# Fitting a helical minibinder to a bacterial methyltransferase

The surface that the binder covered on this bacterial methyltransferase ran across short strands bearing acidic side chains, with the N-terminal region on one side and a tyrosine-containing loop on the other. All the structures and outcomes here are computational predictions, and none was checked by experiment.

Target sequence, possibly a single domain of the enzyme: MTKAEIILWSKLKGKQLNGLKFRRQYGINNYVVDFYCPELRLAIEVDGDVHSYNSRINYDKQRQRDIEALGIKVLRYTNNDVIKNLEGVLNDIITTTSHSPPSQGGDKRKGK

Starting binder, 75 residues: MTEEEYVEEIARGLRAGKRVAVYLAQRAAGLPSSARIMRRIYRAVKAVQYRAESMSPEELRREARRIIELARRLQ

Here is the predicted structure of the unmutated complex.
């Protein structure tokens, strides 16, 4: 794993993030994703995405479409996102994994 | 892309762009995509990645060529 992957894994492993189980290096059809949460069908990708790879944009877009067509949500971060803004990355993941609306101010059964 | 262009781009991906490095290795090998082939290439890339930061550009190119050759044998 890269430094960024090690850092993010240290916060995902052991159900630390909202009690959710994440797996590393998980296979989805012909693709391998860095982290995967089966419960939420959520894939997380961390990559350097340097300018020398711009000619590969169509591959990355098709790859993401293929994964999403299976009902799997994909979140992508750069290595710098993780290294320099870990809390922002974790907050974004938590927002995506949230499955309960704010219940303090509302009863979903009531129309308004 | 030429063979040497594949080697150079894969070598760069061993440090920073693993998704593209895996894809380019499959393309350079001329193989169809399959779960077995892509997982084997991914593992080969990951085996280099933990030490790629300490590798010279020539060492990275050598590993990239090795990965392409490994992929070519995965039919």
């Amino acid at each position: 794993m890269t430094k960024a992957e090690i850092i993010l894994w240290s916060k995902l492993k052991g159900k630390q993030l909202n009690g959710l189980k994440f797996r590393r290096q998980y296979g989805i059809n012909n693709y391998v994703v860095d982290f995967y949460c089966p419960e939420l069908r959520l894939a997380i990708e961390v990559d350097g995405d340097v300018h020398s790879y711009n000619s590969r944009i169509n591959y990355d877009k098709q790859r993401q479409r293929d994964i999403e067509a299976l009902g799997i949500k994909v979140l992508r971060y750069t290595n710098n996102d993780v290294i320099k803004n870990l809390e922002g990355v974790l907050n974004d993941i938590i927002t995506t994994t949230s499955h309960s609306p704010p219940s303090q101010g509302g009863d979903k059964r009531k129309g308004k | 892309m030429t063979e040497e262009e594949y080697v150079e781009e894969i070598a760069r991906g061993l440090r920073a762009g693993k998704r593209v490095a895996v894809y380019l290795a499959q393309r350079a090998a001329g193989l169809p995509s399959s779960a077995r082939i892509m997982r084997r290439i991914y593992r080969a890339v990951k085996a280099v990645q933990y030490r790629a930061e300490s590798m010279s550009p020539e060492e990275l190119r050598r590993e990239a060529r090795r990965i392409i050759e490994l992929a070519r044998r995965l039919q």

In the starting model, binder residues 16 to 19, around the turn between the first and second helices, lay against the target's Asp47 and Gly48. The binder's third helix ran past the target's Asn30, Val32 and Gln25 toward its N-terminus. Each candidate was made from the current lead, meaning the best design up to then, and compared with it.

## The helices and the outlying positions

The first candidate combined V20I and K46V. The binder's Val20, in the second helix, had rested on the target's Arg56, while Lys46, in the third, had formed a salt bridge with the target's Glu5. Our calculations indicated that the pair was neutral toward complex formation, so the starting design remained the lead. Ile20 still lay on Arg56, and Val46 traded the salt bridge for packing against the target's Met1. The binder's Arg39 and Tyr50 also reached the target's Val32 and Ile6, respectively, so added packing may have offset the lost charge pair.

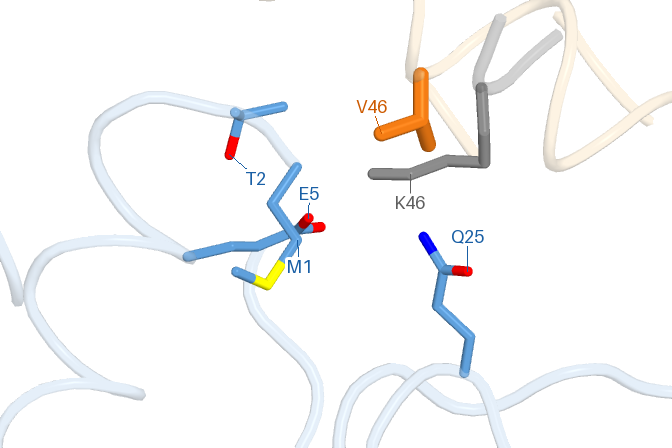
K46V beside the target's Met1, Thr2, Glu5 and Gln25, with the old side chain gray, the new one orange and target residues blue. Only one of the repeated predictions is pictured each time, with dashes for its possible hydrogen bonds; the discussion ignores those that don't recur across predictions.

Next came I10M, at a first-helix position with no lasting target contact. With it introduced, the binder was predicted to be neither tighter nor weaker, and it was not kept. Met10 made no steady contact either, but the pose shifted. The backbone hydrogen bond to the target's Gly48 passed from the binder's Ala16 to Gly17, and its Lys18 lost salt bridges to the target's Glu5 and Asp34, suggesting that those pairings were not essential.

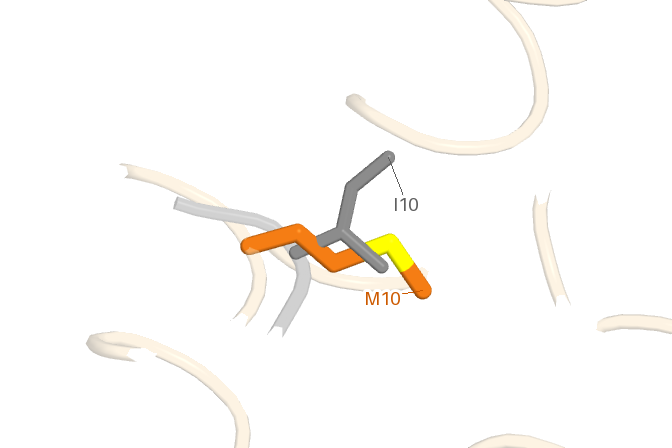
I10M, with no target residue near enough to draw.

M1E and L24W changed the binder's first residue and a second-helix leucine, neither of which had touched the target consistently. This variant was a weaker predicted binder than the current lead and was dropped. It gave no reliable pose from which to read contacts. A bulky tryptophan could have crowded the helices or the interface, but its effect could not be separated from that of M1E.

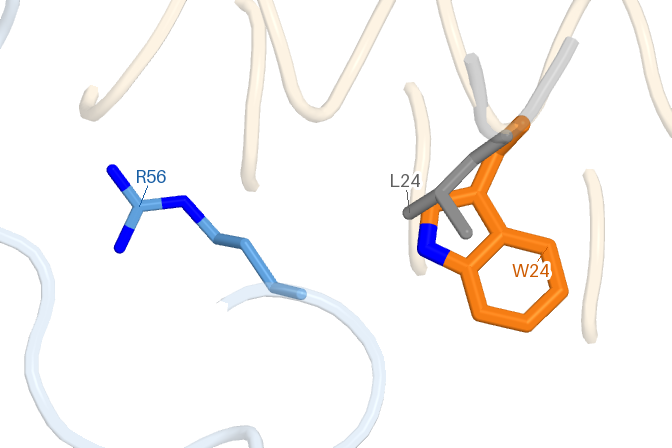
L24W near the target's Arg56.

Y42M replaced a third-helix tyrosine that had packed against the target's Gln25 and Val32. It likely left complex formation unaffected in the model, and the lead stayed. Met42 only grazed Gln25, and the binder's Met38 left the target's Asn30, while Arg39 settled onto the target's Val32. An aromatic ring seemed dispensable here, perhaps because a neighbor could cover Val32.

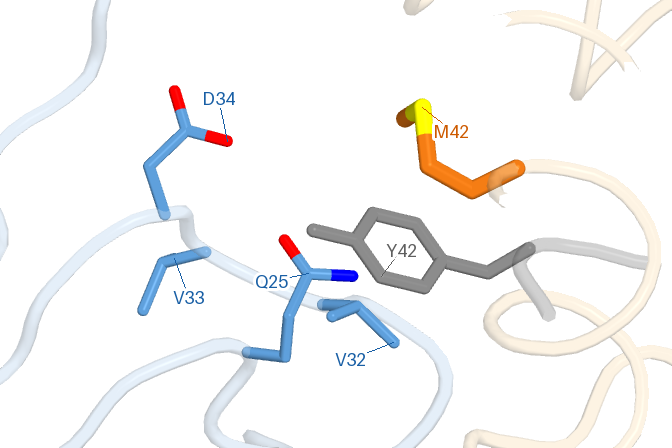
Y42M beside the target's Gln25, Val32, Val33 and Asp34.

E53D shortened an acidic residue in the loop after the third helix, where it had made no stable target contact. Predicted binding held, and the mutation was not adopted. Asp53 was likewise out of steady contact, so keeping the charge while removing a methylene probably changed little that the target could sense.

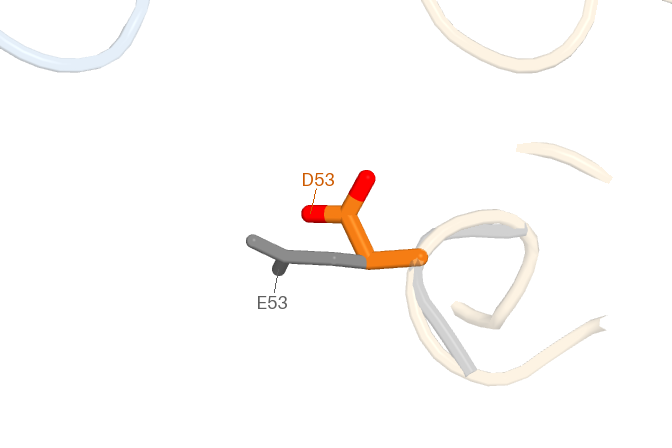
E53D, with the old binder laid onto the new pose and no target residue close enough to draw.

## The binder's loops and the edge near Gln25

K18R altered the turn between the first two helices. The binder's Lys18 had formed salt bridges with the target's Glu5 and Asp34, along with backbone-mediated hydrogen bonds to Val46 and Asp47. Our calculations indicated that K18R strongly favored complex formation, and it became the current lead.

The pose shifted, and Arg18 paired with different acids, the target's Asp47 and Asp60, while packing on Gly48 and Tyr53. The binder's Glu9 and Ala16 also engaged Tyr53, and Gly17 took over the backbone bond to Gly48. The binder's Arg19 gave up Asp60, and Val20 left the target's Arg56. Since the charge was unchanged, the likely explanation was shape: arginine's broad, flat guanidinium can bridge carboxylates and lie against a ring more readily than lysine's compact amine.

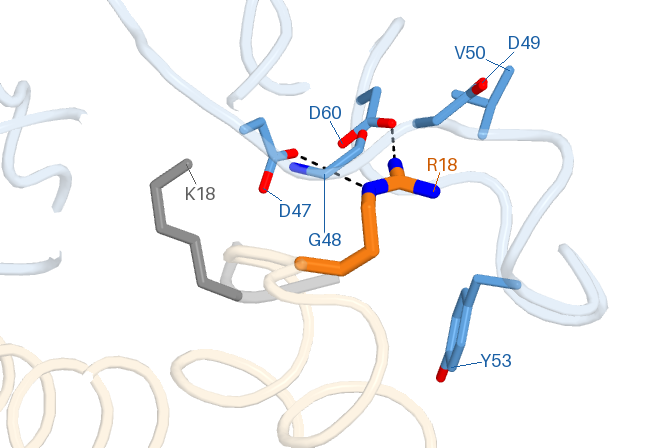
K18R among the target's Asp47, Gly48, Val50, Tyr53 and Asp60, with the old binder laid onto the new pose.

S33N fell in the loop before the third helix, where Ser33 had lain against the target's Asn30 and hydrogen-bonded to it through the backbone. Once it was introduced, the binder became much weaker by prediction, and the candidate was discarded. Asn33 kept the same local contacts. Farther away, the binder's Glu9 and Arg12 lost the target's Tyr53, and Val20 returned to Arg56. The larger residue may have changed the loop geometry and tilted the binder, though the contacts at position 33 offered no explanation.

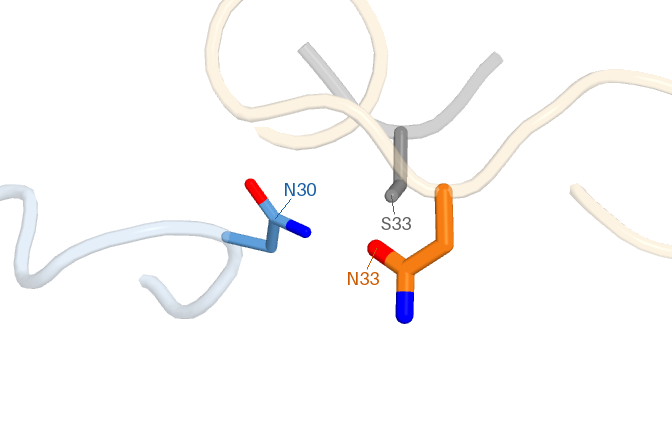
S33N next to the target's Asn30.

R43L replaced a third-helix arginine that had only brushed the target's Gln25. This variant was a stronger predicted binder than the current lead and took its place, carrying K18R along. Leu43 was just as marginal a contact, and the binder's Arg19 actually lost its packing on the target's Asp47 and a hydrogen bond to the Val46 backbone. The contacts did not account for the gain. Removing a positive charge from an arginine-rich helix was one possible contribution.

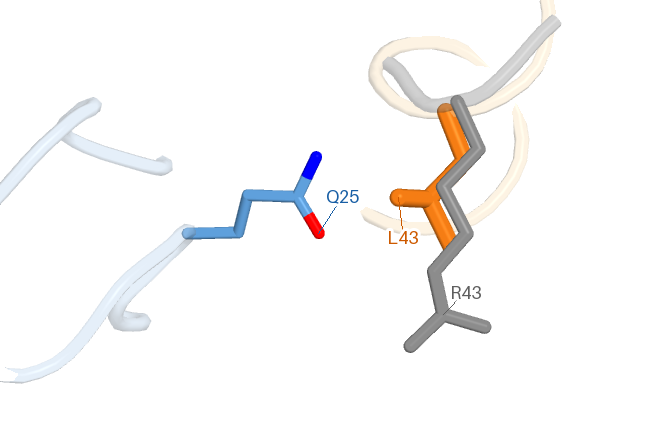
R43L near the target's Gln25.

## The face around Tyr53 and Tyr59

Y23R changed a second-helix tyrosine that had leaned on the target's Tyr59. It likely left modelled complex formation unaffected, and the lead was unchanged. Arg23 packed on the same ring, joined by the binder's Arg19. Arginine's long, flat-ended side chain can lie along an aromatic face, which may have made it an even exchange for tyrosine.

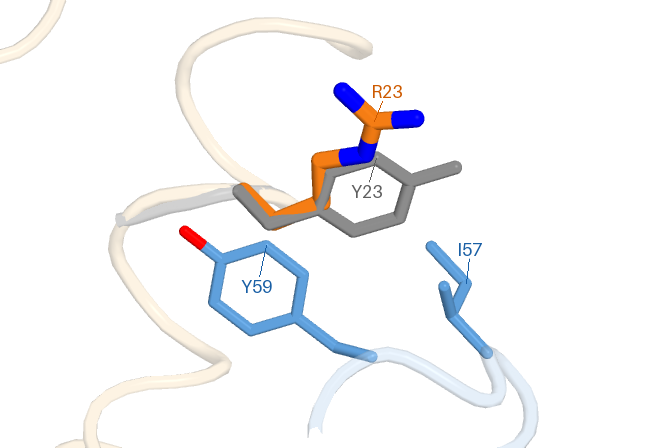
Y23R beside the target's Ile57 and Tyr59.

V20D put an acid where the binder's Val20 now packed against the target's Tyr53 and Tyr59. Computed binding worsened sharply, so the valine stayed. Asp20 formed a hydrogen bond with Tyr53 and a salt bridge with the target's Arg56, both attractive on paper. However, the binder's Arg18 lost Asp47, Asp60 and Tyr53, and ended up near the like-charged Arg56. The new polar contacts apparently came at the expense of a more valuable network. Isoleucine had been tolerated in the earlier paired mutation, consistent with a preference for nonpolar side chains here.

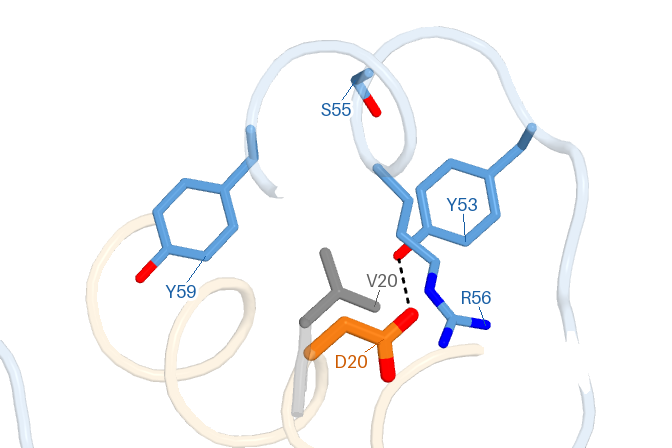
V20D among the target's Tyr53, Ser55, Arg56 and Tyr59.

Y23R was then combined with L31M. The binder's Tyr23 had rested on the target's Tyr59, and Leu31, in the loop after the second helix, had made no persistent target contact. Our calculations indicated that the pair favored complex formation, and both joined K18R and R43L in the lead. Arg23 now covered the target's Ile57 as well as Tyr59, the binder's Arg27 reached Ile57, and Arg19 packed on Tyr59. Met31 had no steady contact. Because Y23R alone had been neutral, L31M seemed to contribute, perhaps by adjusting how the second helix sat, but it was never tried by itself.

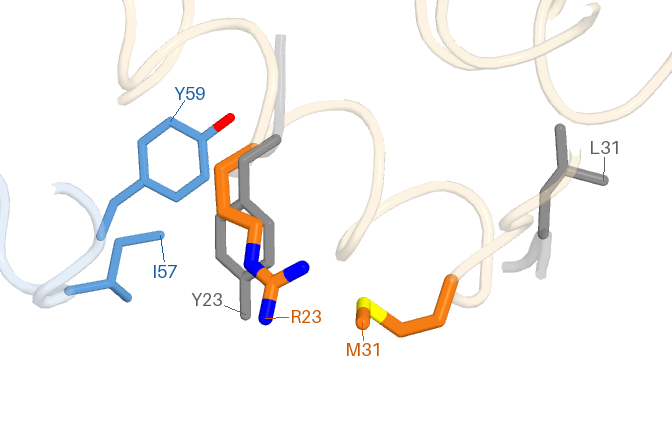
Y23R and L31M, with the target's Ile57 and Tyr59.

## The acidic patch and the first helix

R19G removed the side chain at the start of the second helix. The binder's Arg19 had formed salt bridges with the target's Asp34 and Glu45, packed on Tyr59 and Arg63 despite the latter's like charge, and bonded to Asp47 through its backbone. With glycine there, the binder was expected to be far weaker, and the lead was retained. No dependable pose emerged. Losing both charge pairing and packing was the probable cause, and glycine may also have loosened the helix.

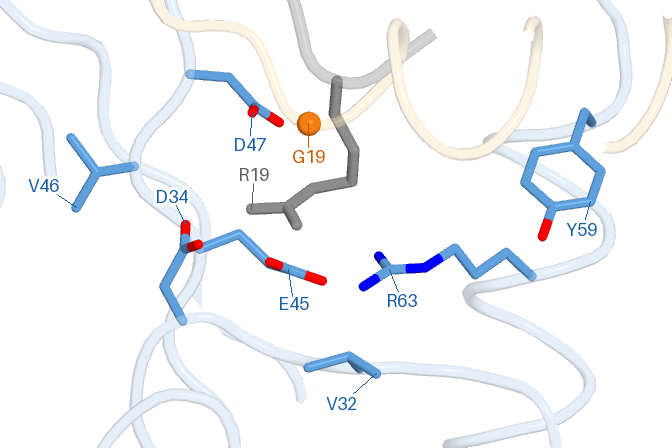
R19G near the target's Asp34, Glu45, Asp47, Tyr59 and Arg63.

R18N changed the neighboring arginine, which had bridged the target's Asp47 and Asp60, hydrogen-bonded to the backbone of Gly48 and Tyr53, and packed on Val50. The variant was a much weaker predicted binder than the current lead and was set aside. Its placement on the target was uncertain. Asparagine can donate hydrogen bonds but is short and neutral. Together with the lysine result, this suggested that the site favored arginine's charge, reach and shape in combination.

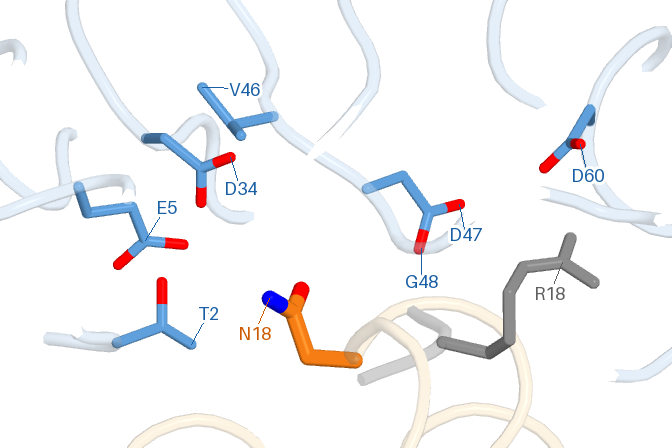
R18N laid onto the earlier design's pose, near the target's Asp34, Val46, Asp47, Gly48 and Asp60.

E5K reversed the charge of the binder's own Glu5, a first-helix residue that had just skimmed the target's Arg56. The model suggested that it likely disfavored complex formation, and it was not kept. Lys5 had no steady contact, while the binder's Arg18 lost its packing on the target's Tyr53 and its hydrogen bonds to the Gly48 and Tyr53 backbone. Repulsion from Arg56 may have nudged that target loop away.

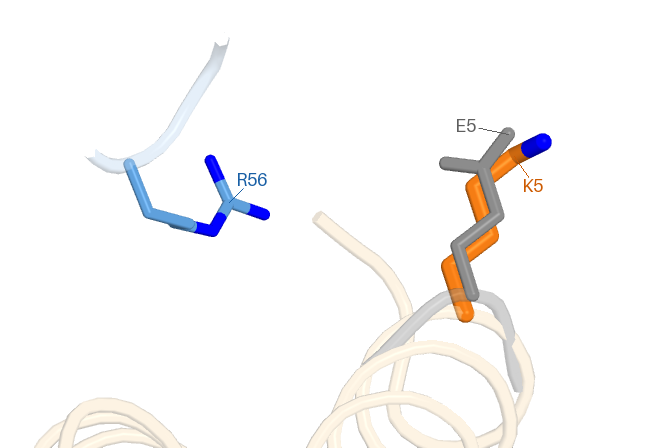
The binder's E5K near the target's Arg56.

## The third helix over Gln25 and Val32

L43M revisited the binder leucine that had lightly touched the target's Gln25. Computed binding held, and leucine stayed in the lead. Met43 packed more fully against Gln25 without evident benefit, suggesting that close contact there mattered little. Both uncharged residues served about equally well.

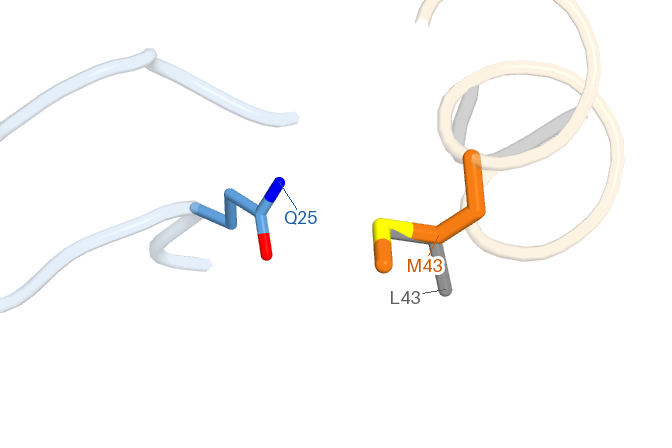
L43M beside the target's Gln25.

Y42G stripped the side chain from the binder's Tyr42, which had packed on the target's Gln25 and Val32 and now also hydrogen-bonded to Asp34. Our calculations indicated that it strongly disfavored complex formation, and it was rejected. The model could not place this variant with confidence. Methionine had been tolerated in the starting design, so the problem was plausibly lost bulk or a destabilized helix rather than the missing hydroxyl alone.

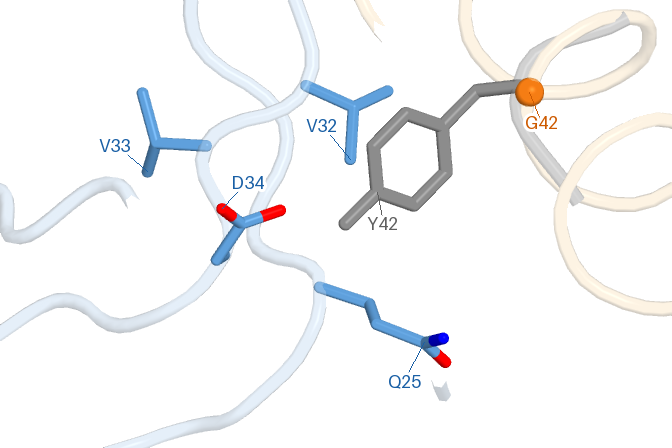
Y42G laid onto the earlier design's pose, near the target's Gln25, Val32, Val33 and Asp34.

## What this surface wants from a binder

The best design overall carried K18R, Y23R, L31M and R43L. It had a confidently modelled interface and was predicted to bind far better than the starting design.

Final sequence: MTEEEYVEEIARGLRAGRRVAVRLAQRAAGMPSSARIMRRIYLAVKAVQYRAESMSPEELRREARRIIELARRLQ

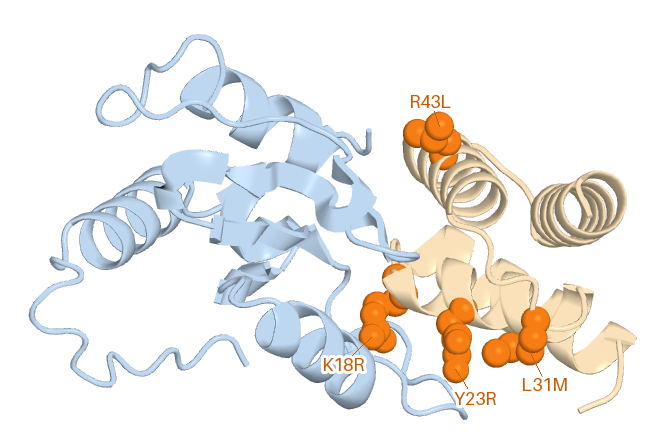
The whole final complex, with the target pale blue, the binder pale orange and the side chains that differ from the start as orange spheres.

Above all, the predictions favored adjacent arginines at binder positions 18 and 19, the first facing the target's Asp47 and Asp60 and the second facing Asp34 and Glu45. Around them, they favored a nonpolar residue at 20 and retained contact from the first helix to the target's Tyr53. Arg23, together with Met31, extended coverage to the target's Ile57. On the other flank, they favored serine over asparagine at 33, a substantial side chain at 42, and leucine or methionine at 43.

The predictions argued against shortening either central arginine, placing glycine at 42, burying an acid at 20, or putting a positive charge at binder position 5 near the target's Arg56. Even a new salt bridge was a poor trade in the model when Arg18 lost its hold on the acidic patch.